# Side-chain replacements in a minibinder against DgcF

The target is the GGDEF domain of the probable diguanylate cyclase DgcF from Escherichia coli.

Target sequence: QHLTVMLLDIDYFKSINDNYGHECGDKVLSVFARHIQKIVGDKGLVARMGGEEFAVAVPSVNPVDGLLMAEKIRKGVELQPFTWQQKTLYLTVSIGVGSGRASYLTLTDDFNKLMVEADTCLYRSKKDGRNRTSTMRY

Starting binder sequence: GKVYEDMDISKRTNAELAYVAIAFLKYIINRAYKHLNDGVDDELEEELEKDLKNLKRLKKEALKLKKEFTGIEDEDEEDEEERRWRRRR

Backbone model:
Amino acid sequence: QHLTVMLLDIDYFKSINDNYGHECGDKVLSVFARHIQKIVGDKGLVARMGGEEFAVAVPSVNPVDGLLMAEKIRKGVELQPFTWQQKTLYLTVSIGVGSGRASYLTLTDDFNKLMVEADTCLYRSKKDGRNRTSTMRY
Amino acid sequence: GKVYEDMDISKRTNAELAYVAIAFLKYIINRAYKHLNDGVDDELEEELEKDLKNLKRLKKEALKLKKEFTGIEDEDEEDEEERRWRRRR
Repeated sequence: QHLTVMLLDIDYFKSINDNYGHECGDKVLSVFARHIQKIVGDKGLVARMGGEEFAVAVPSVNPVDGLLMAEKIRKGVELQPFTWQQKTLYLTVSIGVGSGRASYLTLTDDFNKLMVEADTCLYRSKKDGRNRTSTMRY
Repeated sequence: GKVYEDMDISKRTNAELAYVAIAFLKYIINRAYKHLNDGVDDELEEELEKDLKNLKRLKKEALKLKKEFTGIEDEDEEDEEERRWRRRR
């Protein structure tokens, strides 16, 4: 059975808070959460991990469809300007994806391994210039 | 605001999502306790403990749903970071 997990981090979120205040940053977080939930729908689970980081878990989603879902999230953020007090902000997100087979018997361990993979890939997305999705396979 | 937001569990529940929700909640709970164990100020500590109380409630609900769908009852066991936190207290 396939499982896809993602870690998502809003690019340069500290700068948003520094330049526009924490109220703006909180609104950005809310908009991001709704955007992610809209795309994930009833296929999976979304959680905010702290600060500007989000996590997604979608069971029964193979690596190709997982990558496509992550790219839909990333492109949606890139293409949708955010408006705050008559100012337009252009936001991006970096995503790391972990995908693989998971067994109900060992699901906690399988999940944790995929989250480590996603974290490694998220780091790579940021290092490679941000506003991108990385996977171990692609 | 909360450091760890409530998990957004789909209204459409089934055995597959119950299993994944349990694993996801365990992961989030572990990260929150790791935060506490790494050291945080008093205000963040209070927020994390509030978040943890809610996350554990959701984990109990997910375990109940798993039992309903599968007939399998798991132990609601403490994780290593949680045990570390309790021993420090």

All structures and outcomes described here are computed predictions, and none has been checked by experiment.

## The N-terminal loop and first helix

Step 1 makes the replacement Y4F in the starting binder, which is the initial template. Tyr4, in the binder's N-terminal loop, rests against target Met49. Following Y4F, the binder is predicted to bind about as tightly as the template, which changes only when a variant improves on it. Phe4 keeps the contact, suggesting that the hydroxyl is dispensable.

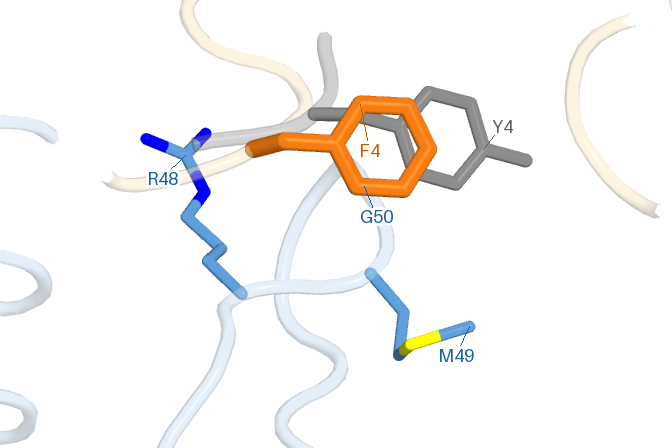
Y4F beside target Arg48, Met49 and Gly50, with the old side chain gray, the new one orange and target residues blue. In every panel, a dashed line is a polar contact in that particular model; the discussion ignores those that don't recur across predictions.

Step 2 is S10D/Y19M/R31S. Binder Ser10 grazes target Leu45. In the binder's first helix, Tyr19 meets target Tyr104 and Leu107, while Arg31 lies against target Met49 and forms a salt bridge with Glu53. Judged against the template, the modelled hold is neither firmer nor looser. Asp10 has no stable contact, Met19 keeps only target Tyr104, and Ser31 loses the bridge. New loop contacts with target Ala47, Arg48 and Met49 may compensate.

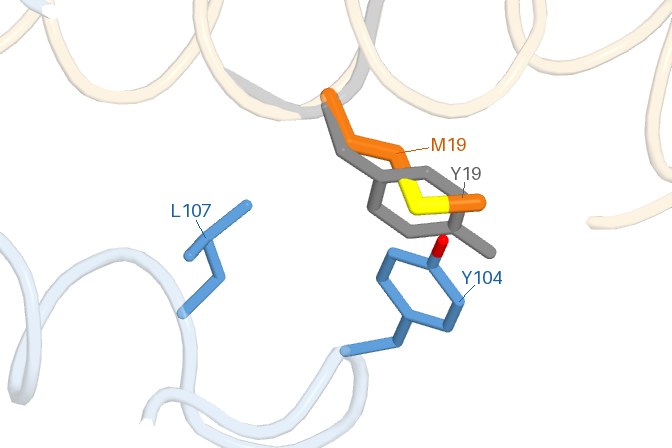
Y19M with target Tyr104 and Leu107.

Step 3, V3S/M7A/K11D, alters the loop. Binder Val3 brushes target Arg48, Gly50 and Gly51, binder Met7 brushes target Val46 and Ala47, and binder Lys11 has no lasting contact. In this variant, the predicted interaction is weakened. The binder shifts, and of the new residues only Ser3 reaches the target, lightly at Leu45. Lost hydrophobic surface may contribute, but no replacement can be singled out.

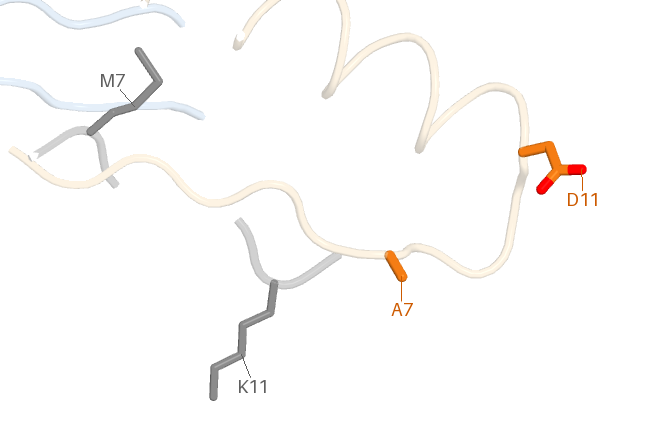
M7A and K11D, with the old binder laid onto the new pose.

Step 4 is R12H/Y19V/F24I. Binder Arg12 pairs with target Asp42, and binder Tyr19 meets target Tyr104 and Leu107. Binder Phe24 fills a pocket of target Leu45, Ala47, Ala55, Val56, Ala57 and Phe111. Following these replacements, the binder is expected to bind far less tightly. His12 trades the salt bridge for contact with target Leu45, Val19 keeps its neighbours, and Ile24 reaches only target Leu45, Ala57 and Phe111. An underfilled pocket is one plausible cause.

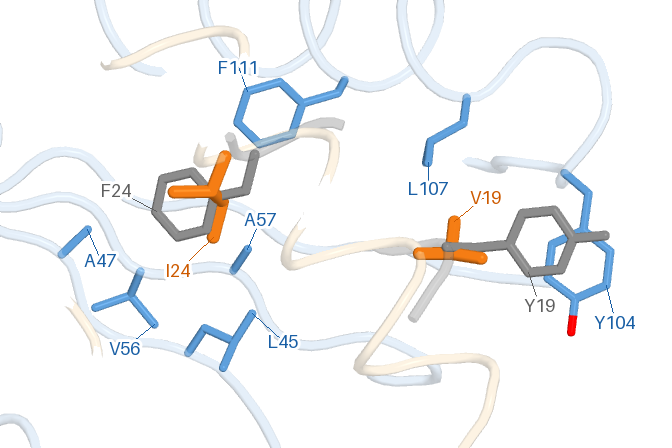
F24I and Y19V among target Leu45, Ala47, Ala57, Tyr104, Leu107 and Phe111.

Step 5 is E5Q/Y27M/R31M. Binder Glu5 and Arg31 form salt bridges with target Arg48 and Glu53, respectively, and binder Tyr27 covers target Met49, Phe111 and Met115. Against the template, the computed hold is far looser. The binder cannot be placed reliably, so no contacts are available to explain the loss.

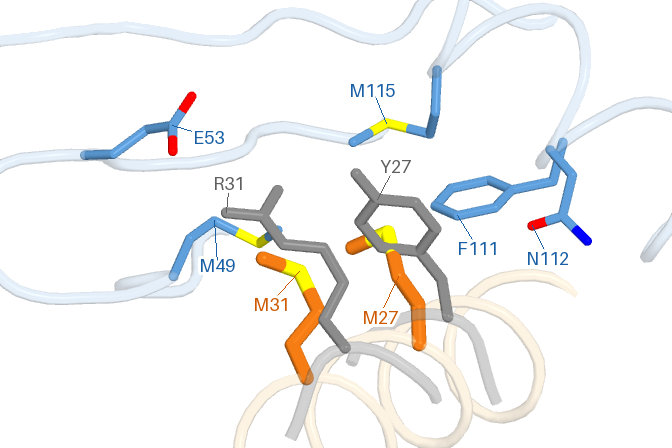
Y27M and R31M with target Met49, Glu53, Phe111 and Met115.

Step 6, E5W, replaces only the loop glutamate that pairs with target Arg48. In this variant, the predicted interaction is preserved. The binder moves, with Trp5 settling on target Leu45 and its loop neighbours reaching target Ala47 and Gln37. This packing may offset the lost salt bridge and some lost helix contacts.

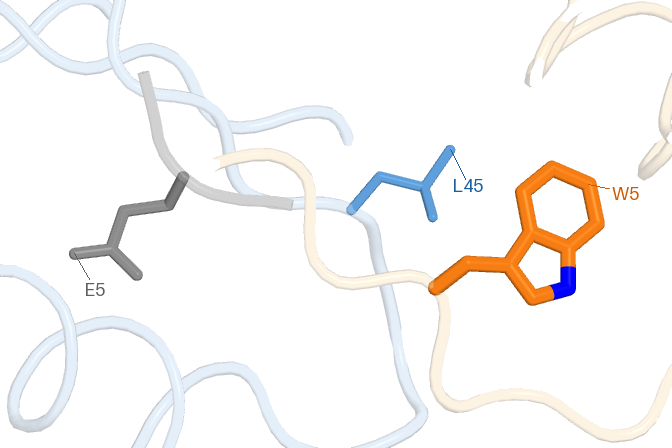
E5W near target Leu45, with the old binder laid onto the new pose.

Step 7, Y4D, puts an acid where binder Tyr4 touches target Met49. Following Y4D, the binder is predicted to bind less tightly. Asp4 finds no stable partner, the pose changes, and binder Ile28 also leaves target Met49. Since phenylalanine is tolerated here, a short, charged side chain probably suits this nonpolar spot poorly.

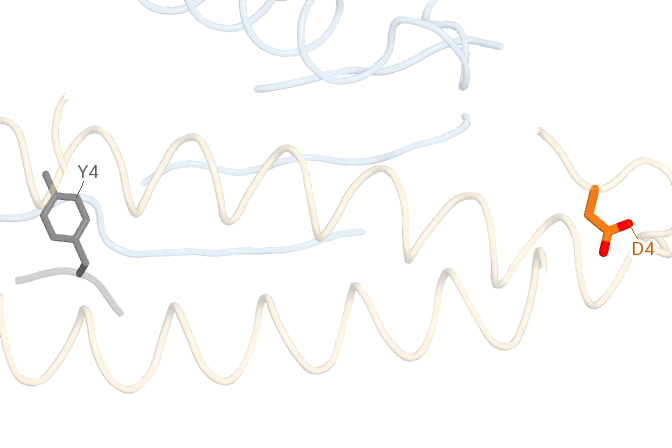
Y4D, with the old binder laid onto the new pose.

## The central pocket and its rim

Step 8 is V3S/E16W/Y27L. Binder Val3 skims the target around Gly50, and binder Glu16 hydrogen-bonds to target Gln1 and Ser60 while resting on Pro59. Binder Tyr27 covers target Met49, Phe111 and Met115. Judged against the template, the modelled hold is looser. In a shifted pose, Trp16 spreads across target Pro59, Tyr104 and their neighbours, while Leu27 loses target Met49 and Ser3 disengages. The broader tryptophan contact apparently does not outweigh the other changes.

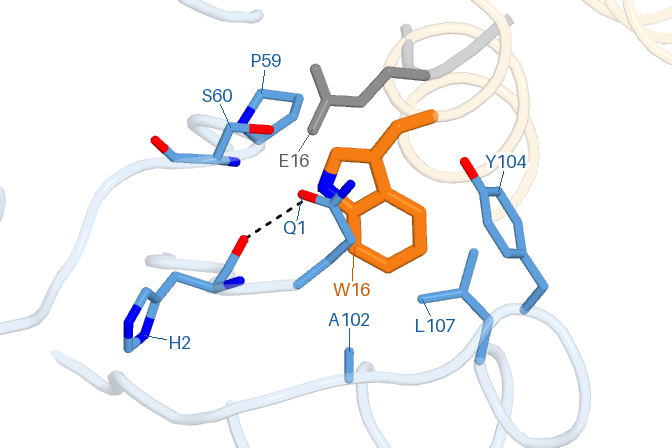
E16W among target Gln1, His2, Pro59, Ser60, Tyr104 and Leu107.

Step 9, Y4L/F24M/R31M, changes the binder's pocket residue Phe24 along with Tyr4 and Arg31, which both touch target Met49. In this variant, the computed interaction is preserved. Leu4 and Met31 make no lasting contacts, but Met24 reaches every pocket residue that phenylalanine does. Its flexible, unbranched chain seems to fit the site.

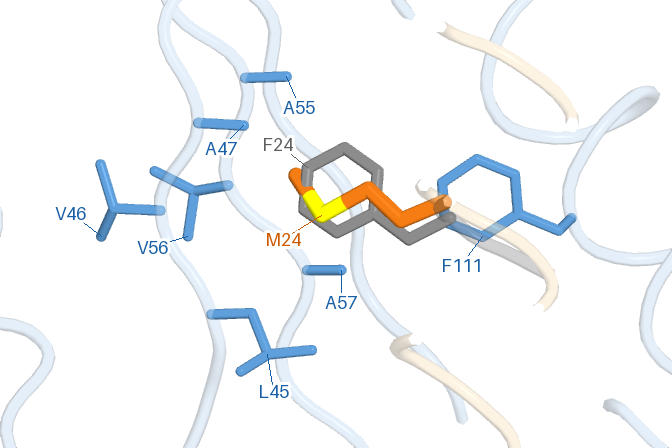
F24M among target Leu45, Ala47, Ala55, Val56, Ala57 and Phe111.

Step 10, K2Y/F24M, combines the same pocket replacement with one at binder Lys2, which only grazes target Arg48. Following K2Y/F24M, the binder is predicted to bind more tightly, and it becomes the template. Tyr2 lies on target Met49 and Gly50, Met24 adds target Val46 to the pocket contacts, and binder Val3 forms a backbone hydrogen bond with target Arg48. Better loop anchoring, pocket fit or both could be responsible.

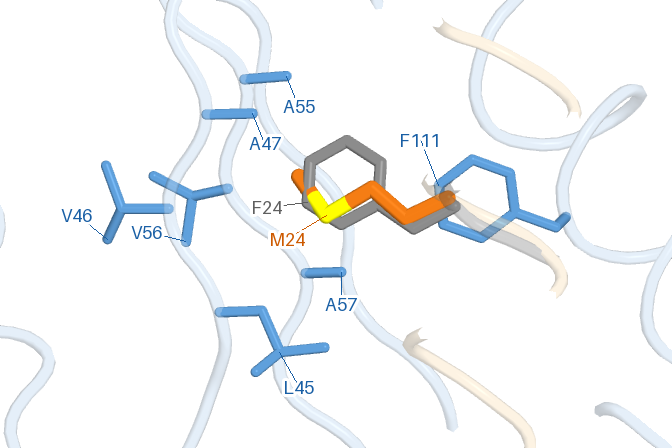
F24M with target Leu45, Val46, Ala47, Ala55, Ala57 and Phe111.

Step 11 is E16Q. Binder Glu16 now touches target Pro59 and Tyr104 and hydrogen-bonds to Ser60. Against the template, the expected hold is neither firmer nor looser. Gln16 keeps these contacts, so the negative charge appears unnecessary.

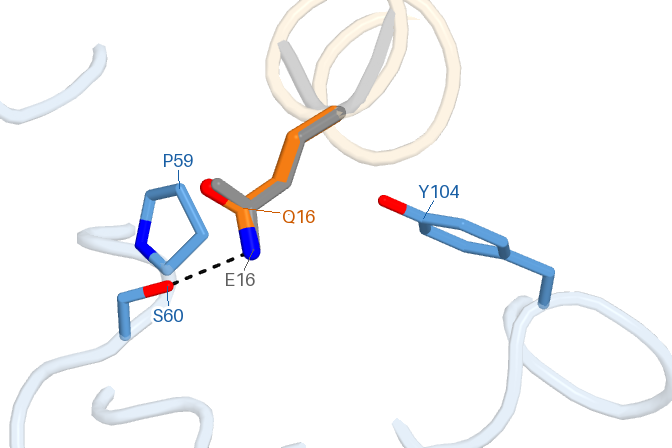
E16Q with target Pro59, Ser60 and Tyr104.

Step 12, L17E/K26S/R31V, alters the helix. Binder Leu17 contacts target Leu45 and Pro59, binder Lys26 hydrogen-bonds to target Thr108, and binder Arg31 bridges to target Glu53. In this variant, the predicted interaction is weakened. Glu17 only skims target Asp42 and Pro59, and both polar links disappear, although Val31 retains target Met49. Placing an acid near another acid may add to these losses.

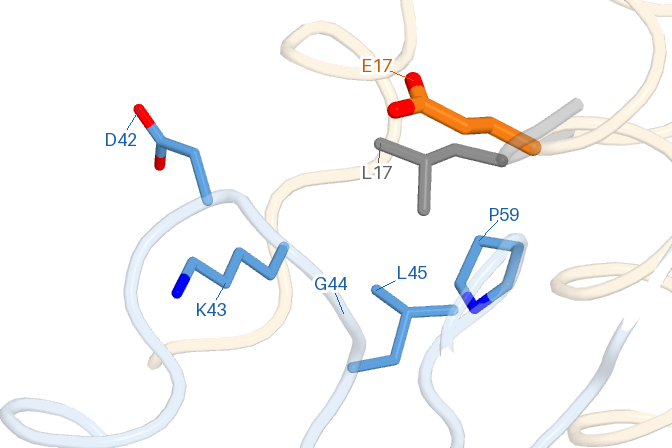
L17E near target Asp42, Gly44, Leu45 and Pro59.

## Contacts along the target's strands

Step 13 is E5Y. In this template, binder Glu5 lies against target Val46 and Ala47, with a backbone hydrogen bond to the former. Following E5Y, the binder is expected to bind more tightly, and the replacement is carried forward. Tyr5 touches target Leu45, Val46 and Ala47 only lightly, while binder Tyr4 gains target Arg48. The contacts do not clearly explain the improvement.

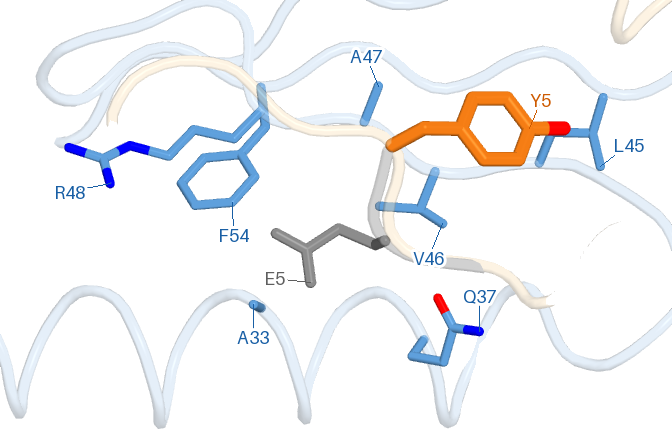
E5Y near target Gln37, Leu45, Val46, Ala47 and Arg48.

Step 14 is N30R/R31M. Binder Asn30 has no regular partner, whereas its neighbour Arg31 engages target Met49 and Glu53. Judged against the template, the computed hold is looser. Arg30 hydrogen-bonds to target Asn112, but Met31 disengages. Losing the arginine's contacts may matter here, although the combinations in steps 2 and 9 tolerate it.

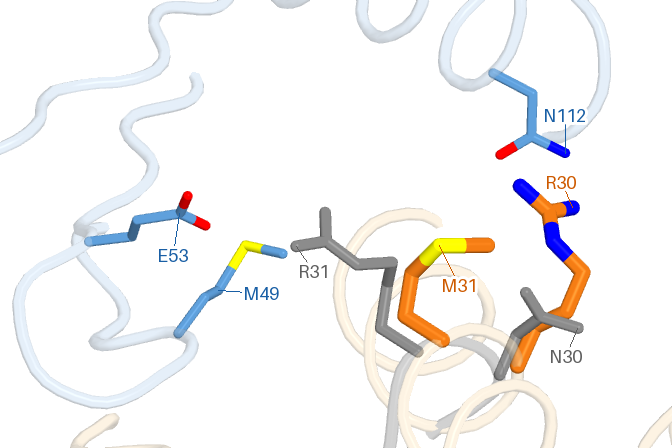
N30R and R31M with target Met49, Glu53 and Asn112.

Step 15 is V3G/Y5F/N30R. Binder Val3 brushes target Arg48 and Gly50, binder Tyr5 brushes target Leu45 through Ala47, and binder Asn30 is unengaged. In this variant, the modelled interaction is preserved. Phe5 moves onto target Arg48 and Met49, while Gly3 and Arg30 lack stable contacts. The loop seems to rearrange without net benefit.

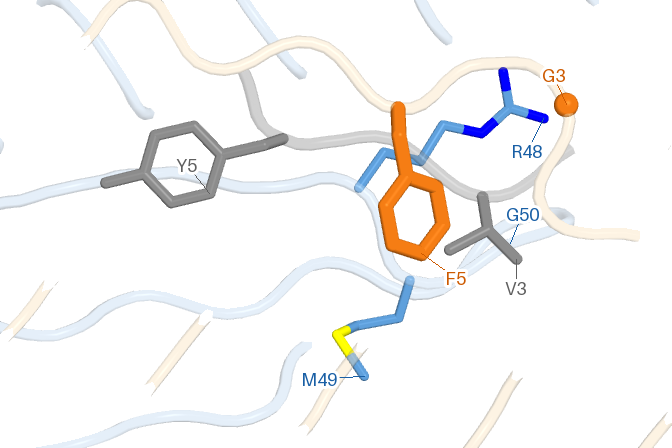
V3G and Y5F near target Arg48, Met49 and Gly50, with the old binder laid onto the new pose.

Step 16, D6W, replaces binder Asp6, whose backbone hydrogen-bonds to target Gln37. Following D6W, predicted binding is about as tight as the template's. Trp6 contacts target Ala33, Gln37, Val46 and Phe54, but binder Met7 leaves target Leu45. The loop may be exchanging one set of contacts for another.

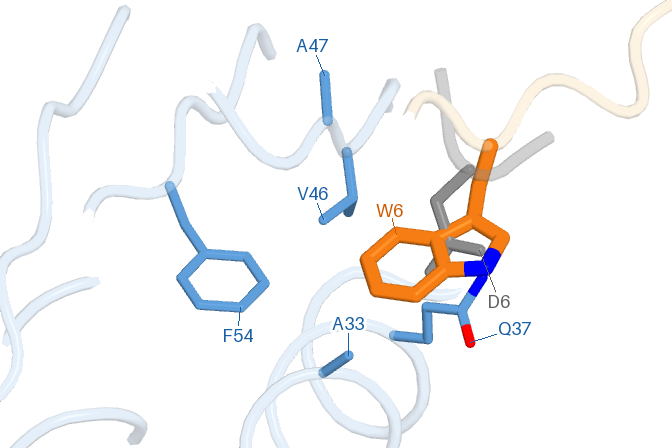
D6W among target Ala33, Gln37, Val46, Ala47 and Phe54.

Step 17 makes N30R alone, at a helix position with no persistent target contact. Against the template, the modelled hold is essentially unchanged. Arg30 also stays unengaged, which points to R31M as the likelier cause of the loss in step 14.

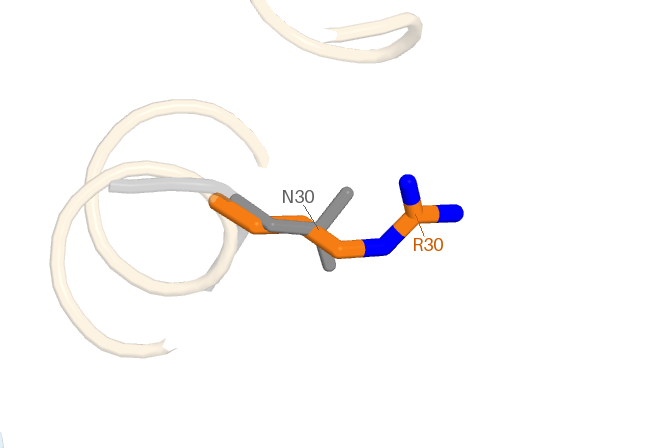
N30R, with no target residue close enough to be drawn.

Step 18, M24Y, replaces the binder methionine in the pocket between the target's strands and Phe111. In this variant, the predicted interaction is greatly weakened. Tyr24 hydrogen-bonds to the backbone of target Ala47 and Ala55 but loses Val56, while binder Val20 and Arg31 lose packing contacts. Because phenylalanine fits here, the hydroxyl's extra length and buried polarity probably cost more than its bonds return.

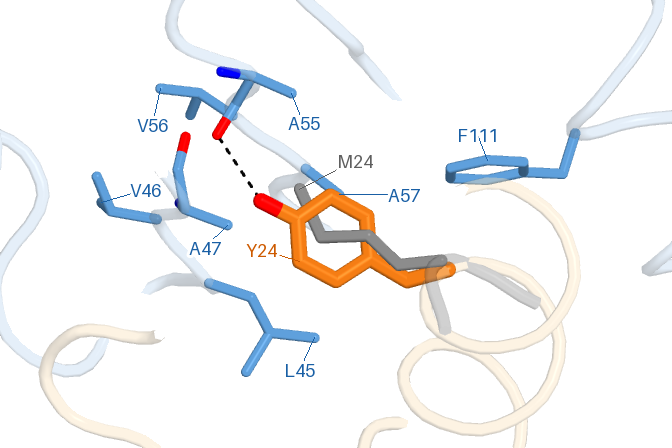
M24Y among target Leu45, Ala47, Ala55, Val56, Ala57 and Phe111.

Step 19 is V3G/Y5F/R12V. Binder Val3 and Tyr5 make only glancing contacts along target Leu45 through Gly50, and binder Arg12 now merely grazes target Gly41. Following these replacements, the binder is predicted to bind more tightly and becomes the template. Gly3 forms a backbone hydrogen bond with target Gly51, Phe5 covers target Met49 and Gly50, and Val12 meets target Leu45. Comparison with step 15 suggests that the valine contributes, although R12V is never examined alone.

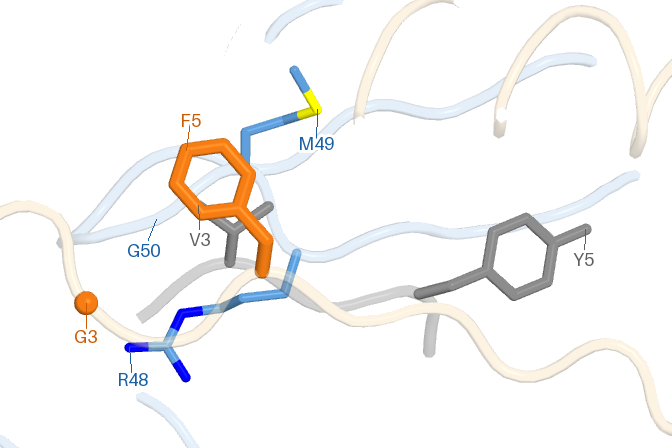
V3G and Y5F beside target Arg48, Met49 and Gly50, with the old binder laid onto the new pose.

## The whole interface

The best design of the series carries K2Y/V3G/E5F/R12V/F24M relative to the start. It has a confidently modelled interface and is predicted to bind far better than the starting binder.

Final sequence: GYGYFDMDISKVTNAELAYVAIAMLKYIINRAYKHLNDGVDDELEEELEKDLKNLKRLKKEALKLKKEFTGIEDEDEEDEEERRWRRRR

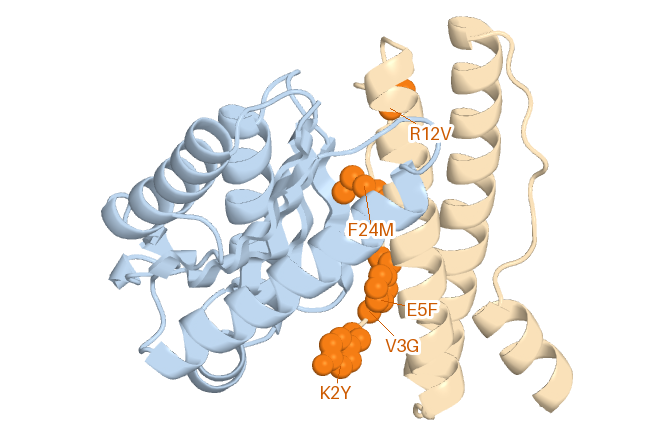
The final complex, with the target pale blue, the binder pale orange and side chains that differ from the start as orange spheres.

The predictions favor a helix that presents a nonpolar face to the target's strands and Phe111. At its centre, binder position 24 suits methionine or phenylalanine. Tyrosine there is strongly disfavored, and isoleucine appears only in a much poorer combination. Binder Leu17, Val20, Tyr27 and Ile28 extend this face over target Pro59, Leu45, Met49 and Met115, and every combination replacing Leu17 or Tyr27 fares worse. At the edges, binder position 16 accepts glutamate or glutamine to bond with target Ser60, and binder Arg31 is worth keeping opposite target Glu53, though some combinations do without it.

In the binder's loop, the predictions favor aromatic residues at positions 2, 4 and 5, together with glycine at 3 and valine at 12, mostly on the evidence of combined replacements. They argue against aspartate at position 4 and against adding bulk simply to enlarge the interface, since no variant with tryptophan at binder position 5, 6 or 16 improves predicted binding.